How does a small helical protein grip a surface that is partly oily and partly charged? Nonpolar side chains have to fit closely enough to displace water, and any polar group buried along the way needs a new partner. That is our problem with a DUF2147 domain-containing protein from an unclassified Flavobacterium, whose site mixes aliphatic and aromatic residues with lysines, an arginine and aspartates. Every structure and outcome here is computed rather than measured, with binding predicted from how a model scores the interface.

The target sequence: MMKLILFFIFFTTTIFAQSIEGKWKTIDTKTQTELSIIEIYKKNNQYYGKLIKILNVLSSHADCEKCSMKIKNNSLIGKDVIVKMVKDDKQYKGKLIDPFSDKSYNCTINIITNSSLEINAYSILPIFGRTQNWIKHSE

Our starting minibinder, 69 residues long: PSLDELYDQFLDPGSDEDRIRAGRRILKRAQELLAEVEGNPGKQKEKEYYQFLIRLMQIFLSFEEQHDN

The two are predicted to dock like this:
């Protein structure tokens, strides 16, 4: 019966090329606190990531008059903190930018699952770098 | 040192290490100040400001402490 053969074809046809594009939560490893949302996007065949949100703060409440106004919350939103990432086999390679100092670090990104990334940033060699896991942000 | 003095060190540091040290001090001081106001409903604006500082320094340190090996 030819109809049973069509059923098996449906199970073999999809190979997903996973992408690092999307919104990702950054996590503080010491406290397990969700810190920020980074949006990774593609531009000119390279990948970039911009800081789009600082988590667990109320924007209207940071206007305390007796508090210092030297550090502004809006100075970071929209800055690219991941730049010029290029896919090289199973890994992405490029730069991480500290949005406070504009200091640049070498950066690799690995897809761990469909909802988690491993980010390694280093100055000289990857083995001396430090790693974070970023978690997919739905919404 | 006061938060204002720590802000000056953070914004205009003598070195990258001085900025990181200032960031760690701001984080610790903001946590201490948050604890002092936590149970006081008259201090809601200060509480939210200290929470903002804590988050901001955690973001900063997540960039710098990973690259300072």
């Amino acid at each position: 019966m030819m109809k049973l053969i069509l059923f098996f074809i449906f199970f073999t046809t999809t190979i997903f090329a996973q992408s690092i594009e999307g919104k990702w939560k950054t996590i503080d490893t010491k406290t397990q606190t969700e810190l920020s949302i980074i949006e990774i996007y593609k531009k000119n065949n390279q990948y970039y990531g911009k800081l789009i949100k600082i988590l667990n703060v109320l924007s209207s409440h940071a206007d305390c008059e007796k508090c210092s106004m030297k550090i502004k919350n809006n100075s970071l939103i929209g800055k690219d903190v991941i730049v010029k990432m290029v896919k090289d086999d199973k890994q992405y390679k490029g730069k991480l930018i500290d949005p406070f100092s504009d200091k640049s670090y070498n950066c690799t990104i690995n897809i761990i699952t469909n909802s988690s990334l491993e980010i390694n940033a280093y100055s000289i060699l990857p083995i001396f770098g430090r790693t974070q896991n970023w978690i997919k942000h739905s919404e | 040192p006061s938060l204002d003095e720590l802000y000056d060190q953070f914004l205009d540091p003598g070195s990258d290490e001085d900025r990181i040290r200032a960031g760690r001090r701001i984080l610790k001081r903001a946590q201490e100040l948050l604890a002092e106001v936590e149970g006081n409903p008259g201090k809601q604006k200060e509480k939210e400001y200290y929470q903002f500082l804590i988050r901001l320094m955690q973001i900063f340190l997540s960039f710098e402490e990973q690259h300072d090996n």

Helix 3 of the binder lies across the site, while helices 1 and 2 touch it near the target's K70 and K103. Each round makes a change to the parent sequence, meaning the best design so far.

## Round 1: Y7→L

We begin in helix 1, where the binder's Y7 rests against the target's S68, K70 and I71. With leucine there, the design is inferior by the score, and the parent sequence stays. The model cannot place this variant reliably, which suggests that the broad ring or its hydroxyl offers something leucine lacks.

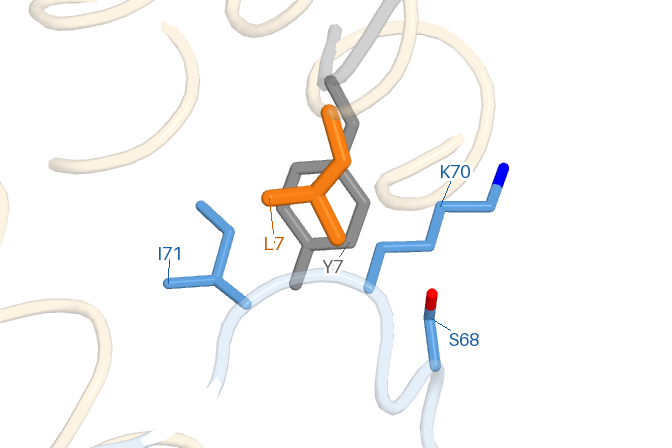
Y7→L near the target's S68, K70 and I71, with the old side chain gray, the new one orange and target residues blue. The close-ups each come from a single predicted structure, whose polar contacts are dashed; the text goes by what most predictions agree on, which may be fewer bonds.

## Round 2: L11→D

One turn along, the binder's L11 leans on the target's K70. Aspartate proves superior by the score, and we carry it forward. D11 only grazes the target's S68. Elsewhere the binder's Y49 gains the target's C64, while its Y7 and F52 let go of K70 and N73, respectively. An acid may suit this lysine-bearing loop, but no salt bridge appears, so the contacts leave the gain unexplained.

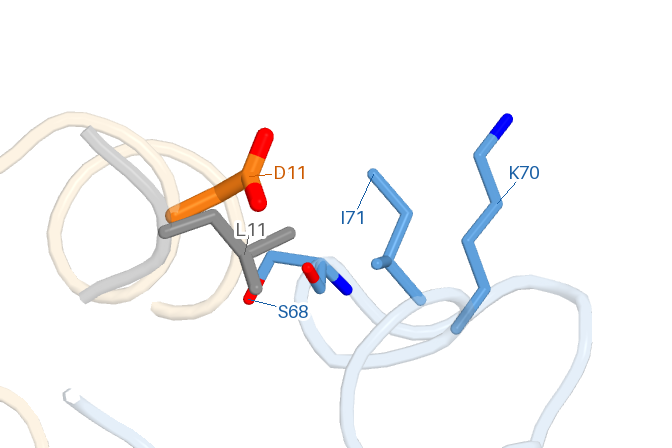
L11→D beside the target's S68, K70 and I71.

## Round 3: L56→M

In helix 3, the binder's L56 sits against the target's F100. Methionine, also nonpolar but longer and unbranched, is far inferior by the score, so leucine stays. No dependable pose emerges. The site probably needs leucine's shape as well as its oiliness.

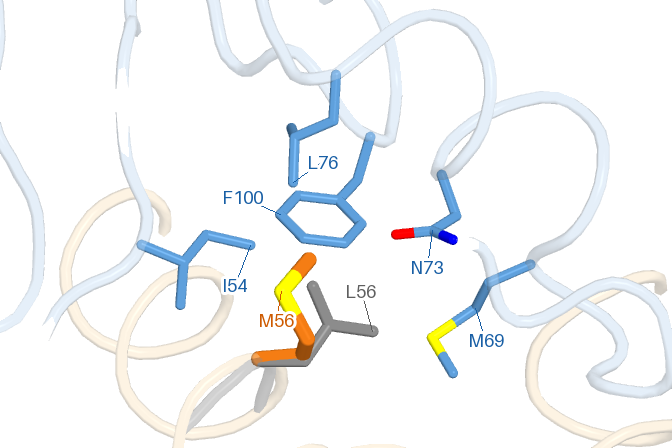
An overlay of L56→M among the target's I54, L76 and F100.

## Round 4: F60→W

The binder's F60 meets that same target ring, F100. Enlarging it to tryptophan gives a far inferior score, and we keep phenylalanine. The model finds no convincing complex, perhaps because the wider indole cannot fit without pushing the helix away.

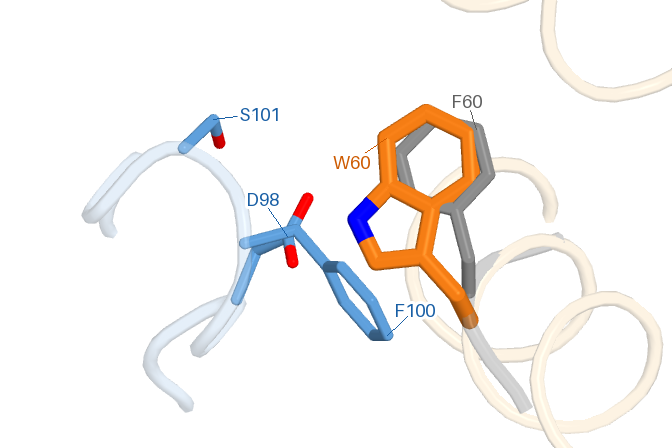
An overlay of F60→W near the target's D98, F100 and S101.

## Round 5: F63→Y

The binder's F63 nestles among the target's V81, L96, I97, D98 and P99, and its backbone hydrogen-bonds to R130. Tyrosine adds just a hydroxyl. The result is far inferior by the score and is set aside. With no trustworthy pose, we can only infer that this largely nonpolar pocket lacks room or a partner for that group.

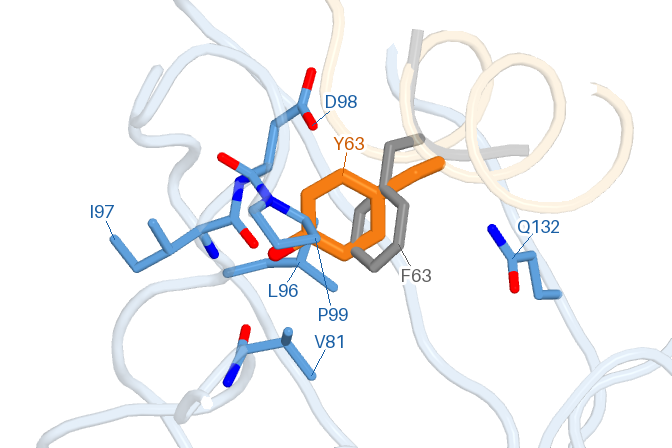
An overlay of F63→Y among the target's V81, L96, D98 and P99.

## Round 6: R19→Y

Over in helix 2, the binder's R19 just brushes the target's F100 and S101. By the score, tyrosine is far inferior, and arginine remains. The binder no longer docks convincingly, which such light contacts do not explain. Arginine might contribute through its charge or by supporting the binder's fold.

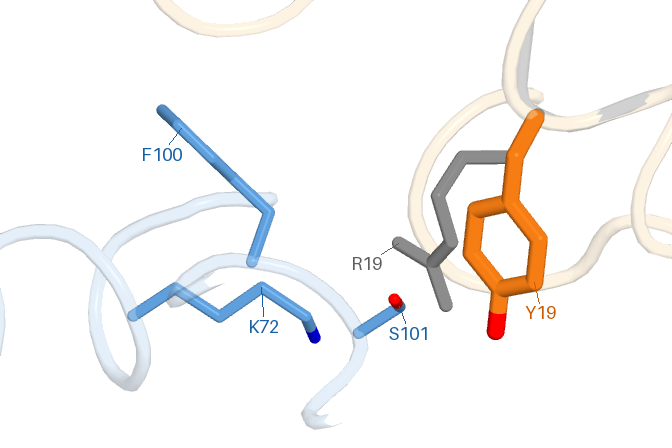
An overlay of R19→Y near the target's K72, F100 and S101.

## Round 7: L56→G

We return to the binder's L56, still against the target's F100, and remove its side chain. Glycine comes out far inferior by the score, leaving the parent sequence intact. The model offers no reliable placement. Glycine likely leaves a hole and loosens the helix; taken with methionine, it suggests a space that must be filled with the proper shape.

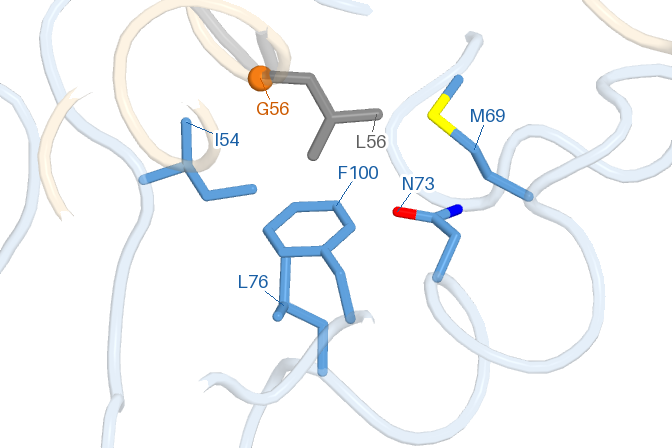
An overlay of L56→G among the target's I54, L76 and F100.

## Round 8: Q66→L

At the end of helix 3, the binder's Q66 makes only glancing contact with the target's R130. Leucine is superior by the score and joins D11 in the parent sequence.

L66 settles against the target's L96, A121, T131 and Q132, and the binder's S62 gains a hydrogen bond to Q132. The binder also gives up some contacts, including the hydrogen bond from its E64 to the target's Y105. Covering a nonpolar patch that glutamine left unused plausibly outweighs those losses.

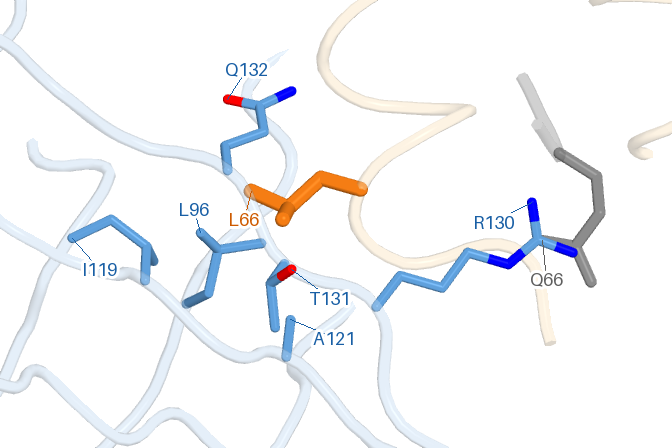
An overlay of Q66→L near the target's L96, A121, R130, T131 and Q132.

## Round 9: S2→T

The binder's S2, in the N-terminal loop, has no lasting contact with the target. Threonine leaves the score essentially level, so we retain serine. T2 also stays clear of the target, and although the binder's F52 picks up the target's S60, this small change seems too remote to matter.

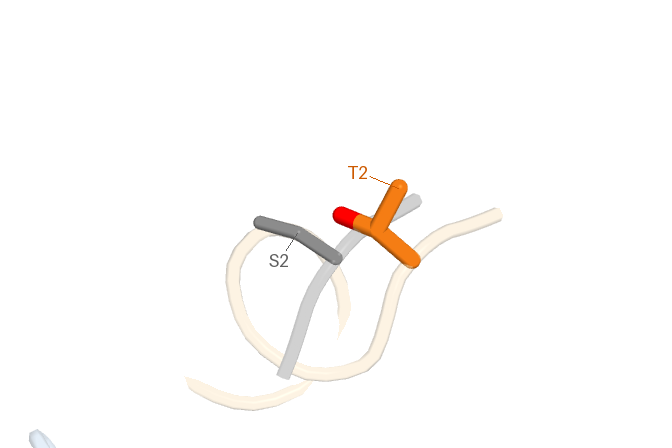
S2→T, with no target residue close enough to be drawn.

## Round 10: F63→H

The binder's F63 now lies against the target's V81, L96 and P99. Histidine keeps a flat ring, though a smaller and more polar one. Its score is far inferior, and phenylalanine holds its place. The pose becomes uncertain; as with tyrosine, aromatic character alone seems insufficient when it brings polar atoms into this pocket.

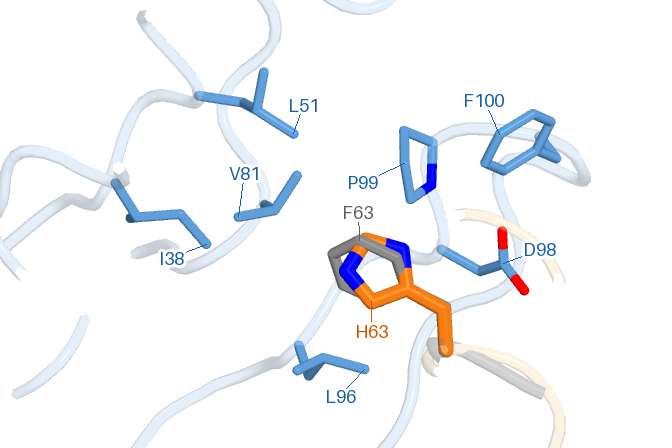
An overlay of F63→H among the target's V81, L96, P99 and F100.

## Round 11: I59→Y

Midway along helix 3, the binder's I59 touches the target's L35, I54, L76 and F100. Tyrosine turns out far inferior by the score and is dropped.

Y59 keeps I54 and F100 but trades L35 and L76 for the target's S36, L51 and P99. The binder's R55 loses its contact with I54 and its hydrogen bond to the target's L55 backbone, and the binder's Q58 comes off L35. The large ring probably displaces the helix, at a cost that a new salt bridge from the binder's E65 to the target's R130 does not repay.

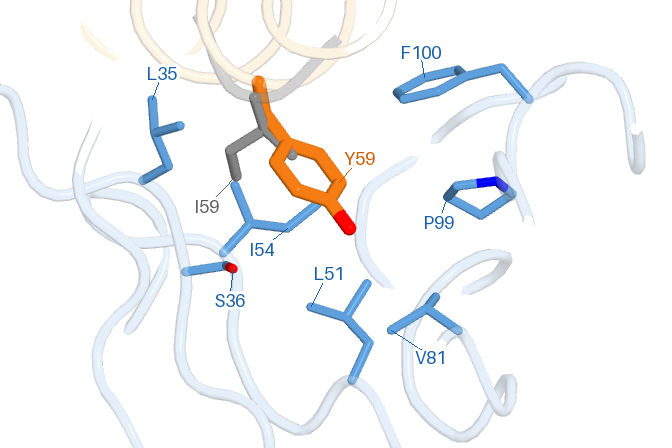
I59→Y among the target's L35, S36, L51, I54, P99 and F100.

## Round 12: F63→P

Now proline replaces the binder's F63, the ring that contacts the target's V81, L96 and P99. The score ranks it far inferior, and the parent sequence stands. No credible pose is found. Proline cannot reach as far into the pocket, and without a backbone NH it may also distort the helix.

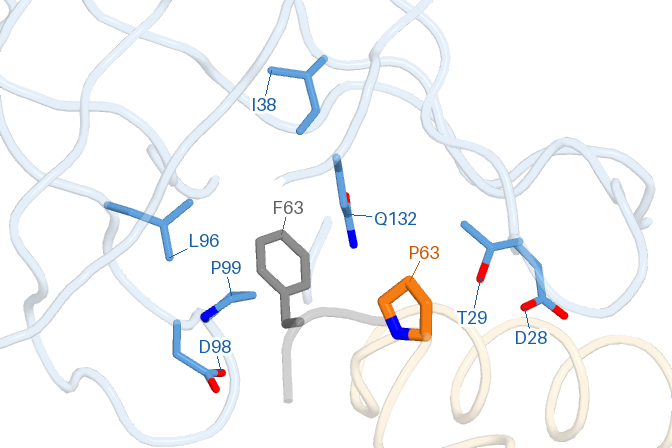
An overlay of F63→P near the target's L96, D98, P99 and Q132.

## Round 13: F63→V

Valine offers the same target residues, V81, L96 and P99, a small hydrocarbon in place of the binder's F63. It is far inferior by the score, so we keep the ring. Here too the docking is unresolved. Together, tyrosine, histidine, proline and valine suggest a pocket that wants both phenylalanine's size and its lack of polarity.

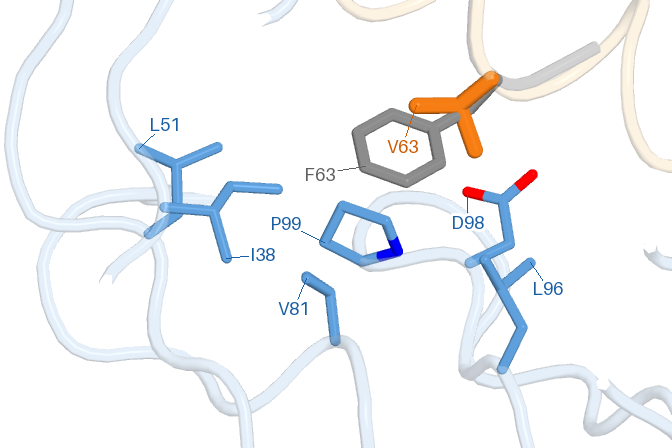
An overlay of F63→V among the target's L51, V81, L96 and P99.

## Round 14: L66→I

The binder's L66 covers the target's L96, A121, T131 and Q132. Its isomer, isoleucine, earns an inferior score, and leucine is kept. I66 holds L96 and A121 and adds Y105, but leaves T131 and Q132, while the binder's S62 loses a hydrogen bond to Q132. Branching nearer the backbone apparently fits this patch less well.

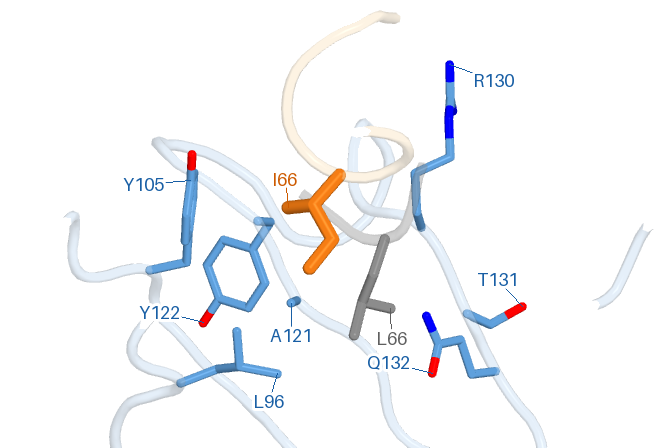
L66→I near the target's L96, Y105, A121, T131 and Q132.

## Round 15: F52→D

Earlier in helix 3, the binder's F52 lies against the target's I54, A62, C64 and C67. The aspartate variant is inferior by the score and goes no further. D52 touches the target's V57 and hydrogen-bonds to S59 and the backbone of L58, while the binder's F10 and I59 lose F100 and L35, respectively. Exposed hydrogen bonds compete with water, so they probably cannot make up for the lost nonpolar packing.

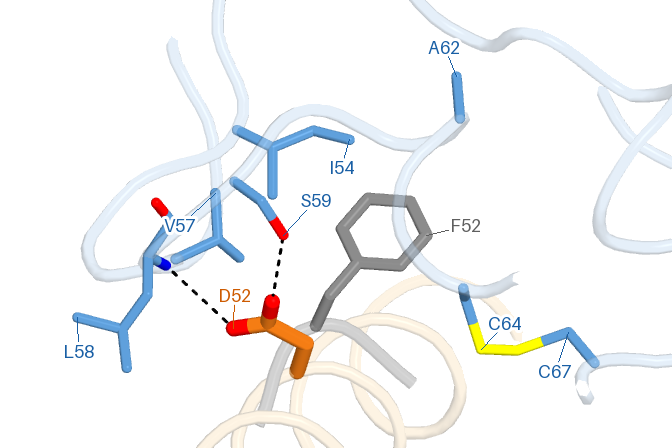
F52→D near the target's I54, V57, L58, S59, A62, C64 and C67.

## Round 16: E65→L

Near the end of that helix, the binder's E65 forms a salt bridge with the target's K30. Leucine scores as inferior, so glutamate stays. L65 does reach the target's Y105 and R130, but the charge pair is gone. The binder's S62 and H67 lose hydrogen bonds to Q132 and Y105, respectively, and its L66 slips off Q132. The new packing seems to cost more than it provides.

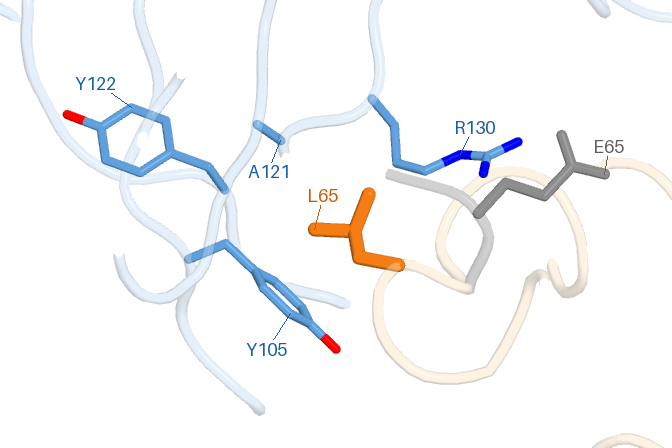
An overlay of E65→L near the target's Y105, A121, Y122 and R130.

## Round 17: R19→L

Back in helix 2, the binder's R19 skims the target's F100. With leucine the score is inferior, and the change is discarded. L19 merely grazes the target's K70; helix 1 gains contacts, but the binder's S62 loses a hydrogen bond to Q132 and its L66 leaves A121. Both replacements tried here remove a positive charge, which may matter, though the local contacts give no clear reason.

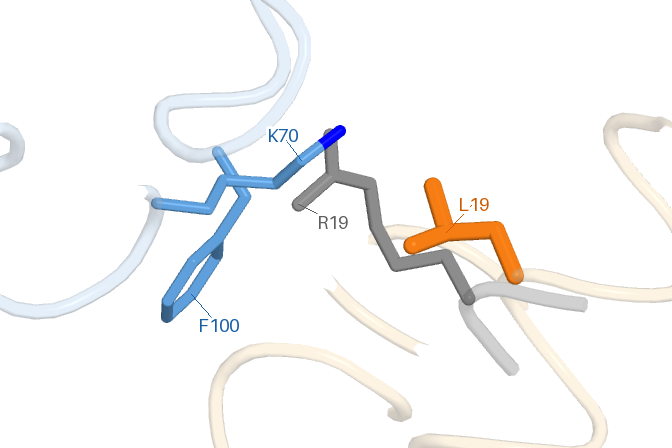
R19→L near the target's K70 and F100.

## Round 18: D68→P

In the tail beyond helix 3, the binder's D68 scarcely reaches the target's R130. Proline is far superior by the score, and we adopt it.

P68 lies against the target's Y105, A121, Y122 and S123. The binder's R55 shifts to the target's T33, giving up I54 and the L55 backbone, and the binder's F63 loses L96. Proline's ring suits aromatic neighbors, and its rigidity may steady the tail, where there is no helix to break.

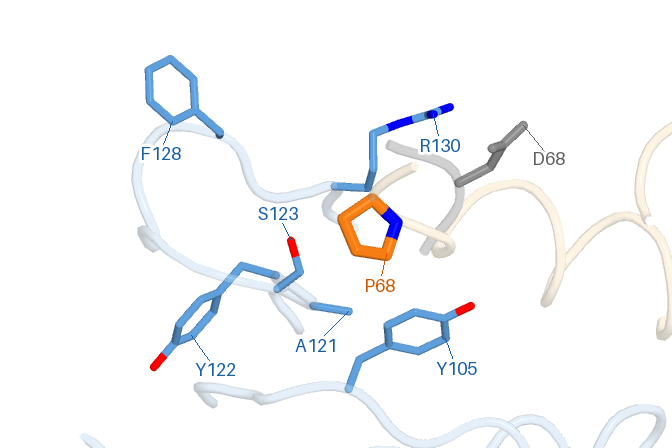
D68→P near the target's Y105, A121, Y122, S123 and R130.

## What this target wants

The best design carries L11→D, Q66→L and D68→P. It is far superior to the start by the score, and the model is confident in its interface.

Its sequence: PSLDELYDQFDDPGSDEDRIRAGRRILKRAQELLAEVEGNPGKQKEKEYYQFLIRLMQIFLSFEELHPN

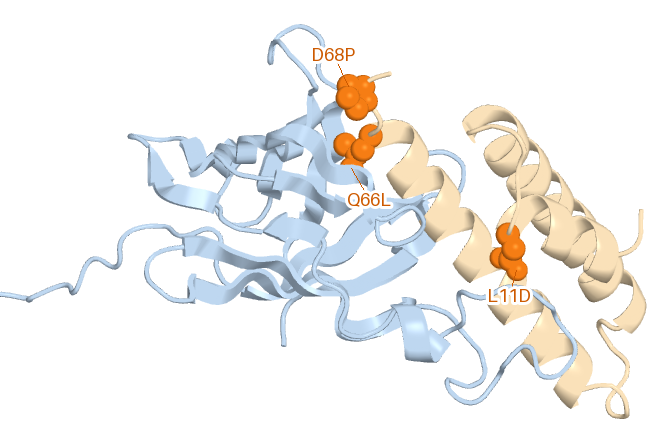
The whole final complex, with the target pale blue, the binder pale orange and the side chains that differ from the start as orange spheres.

The predictions favor a closely fitted nonpolar face on the binder's helix 3. That means leucine at 56 and phenylalanine at 60 against the target's F100, isoleucine at 59 among its L35, I54 and L76, and phenylalanine at 63 beside its V81 and P99. Binder position 52 prefers phenylalanine to an acid. Leucine at 66 and proline at 68 extend this face over the target's L96, A121 and Y105.

Around that core, the predictions favor the binder's Y7 and D11 beside the target's S68–K70 loop, where D11 ends up hydrogen-bonded to the K70 backbone. They also favor keeping the binder's R19 and E65, although neither has a steady contact in the final model.

They argue against larger rings at binder positions 59 and 60, an unbranched or missing side chain at 56, a polar or smaller residue at 63, and isoleucine at 66. The largest predicted gain comes from the tail, where a residue that hardly met the target gives way to one that fits the nearby surface.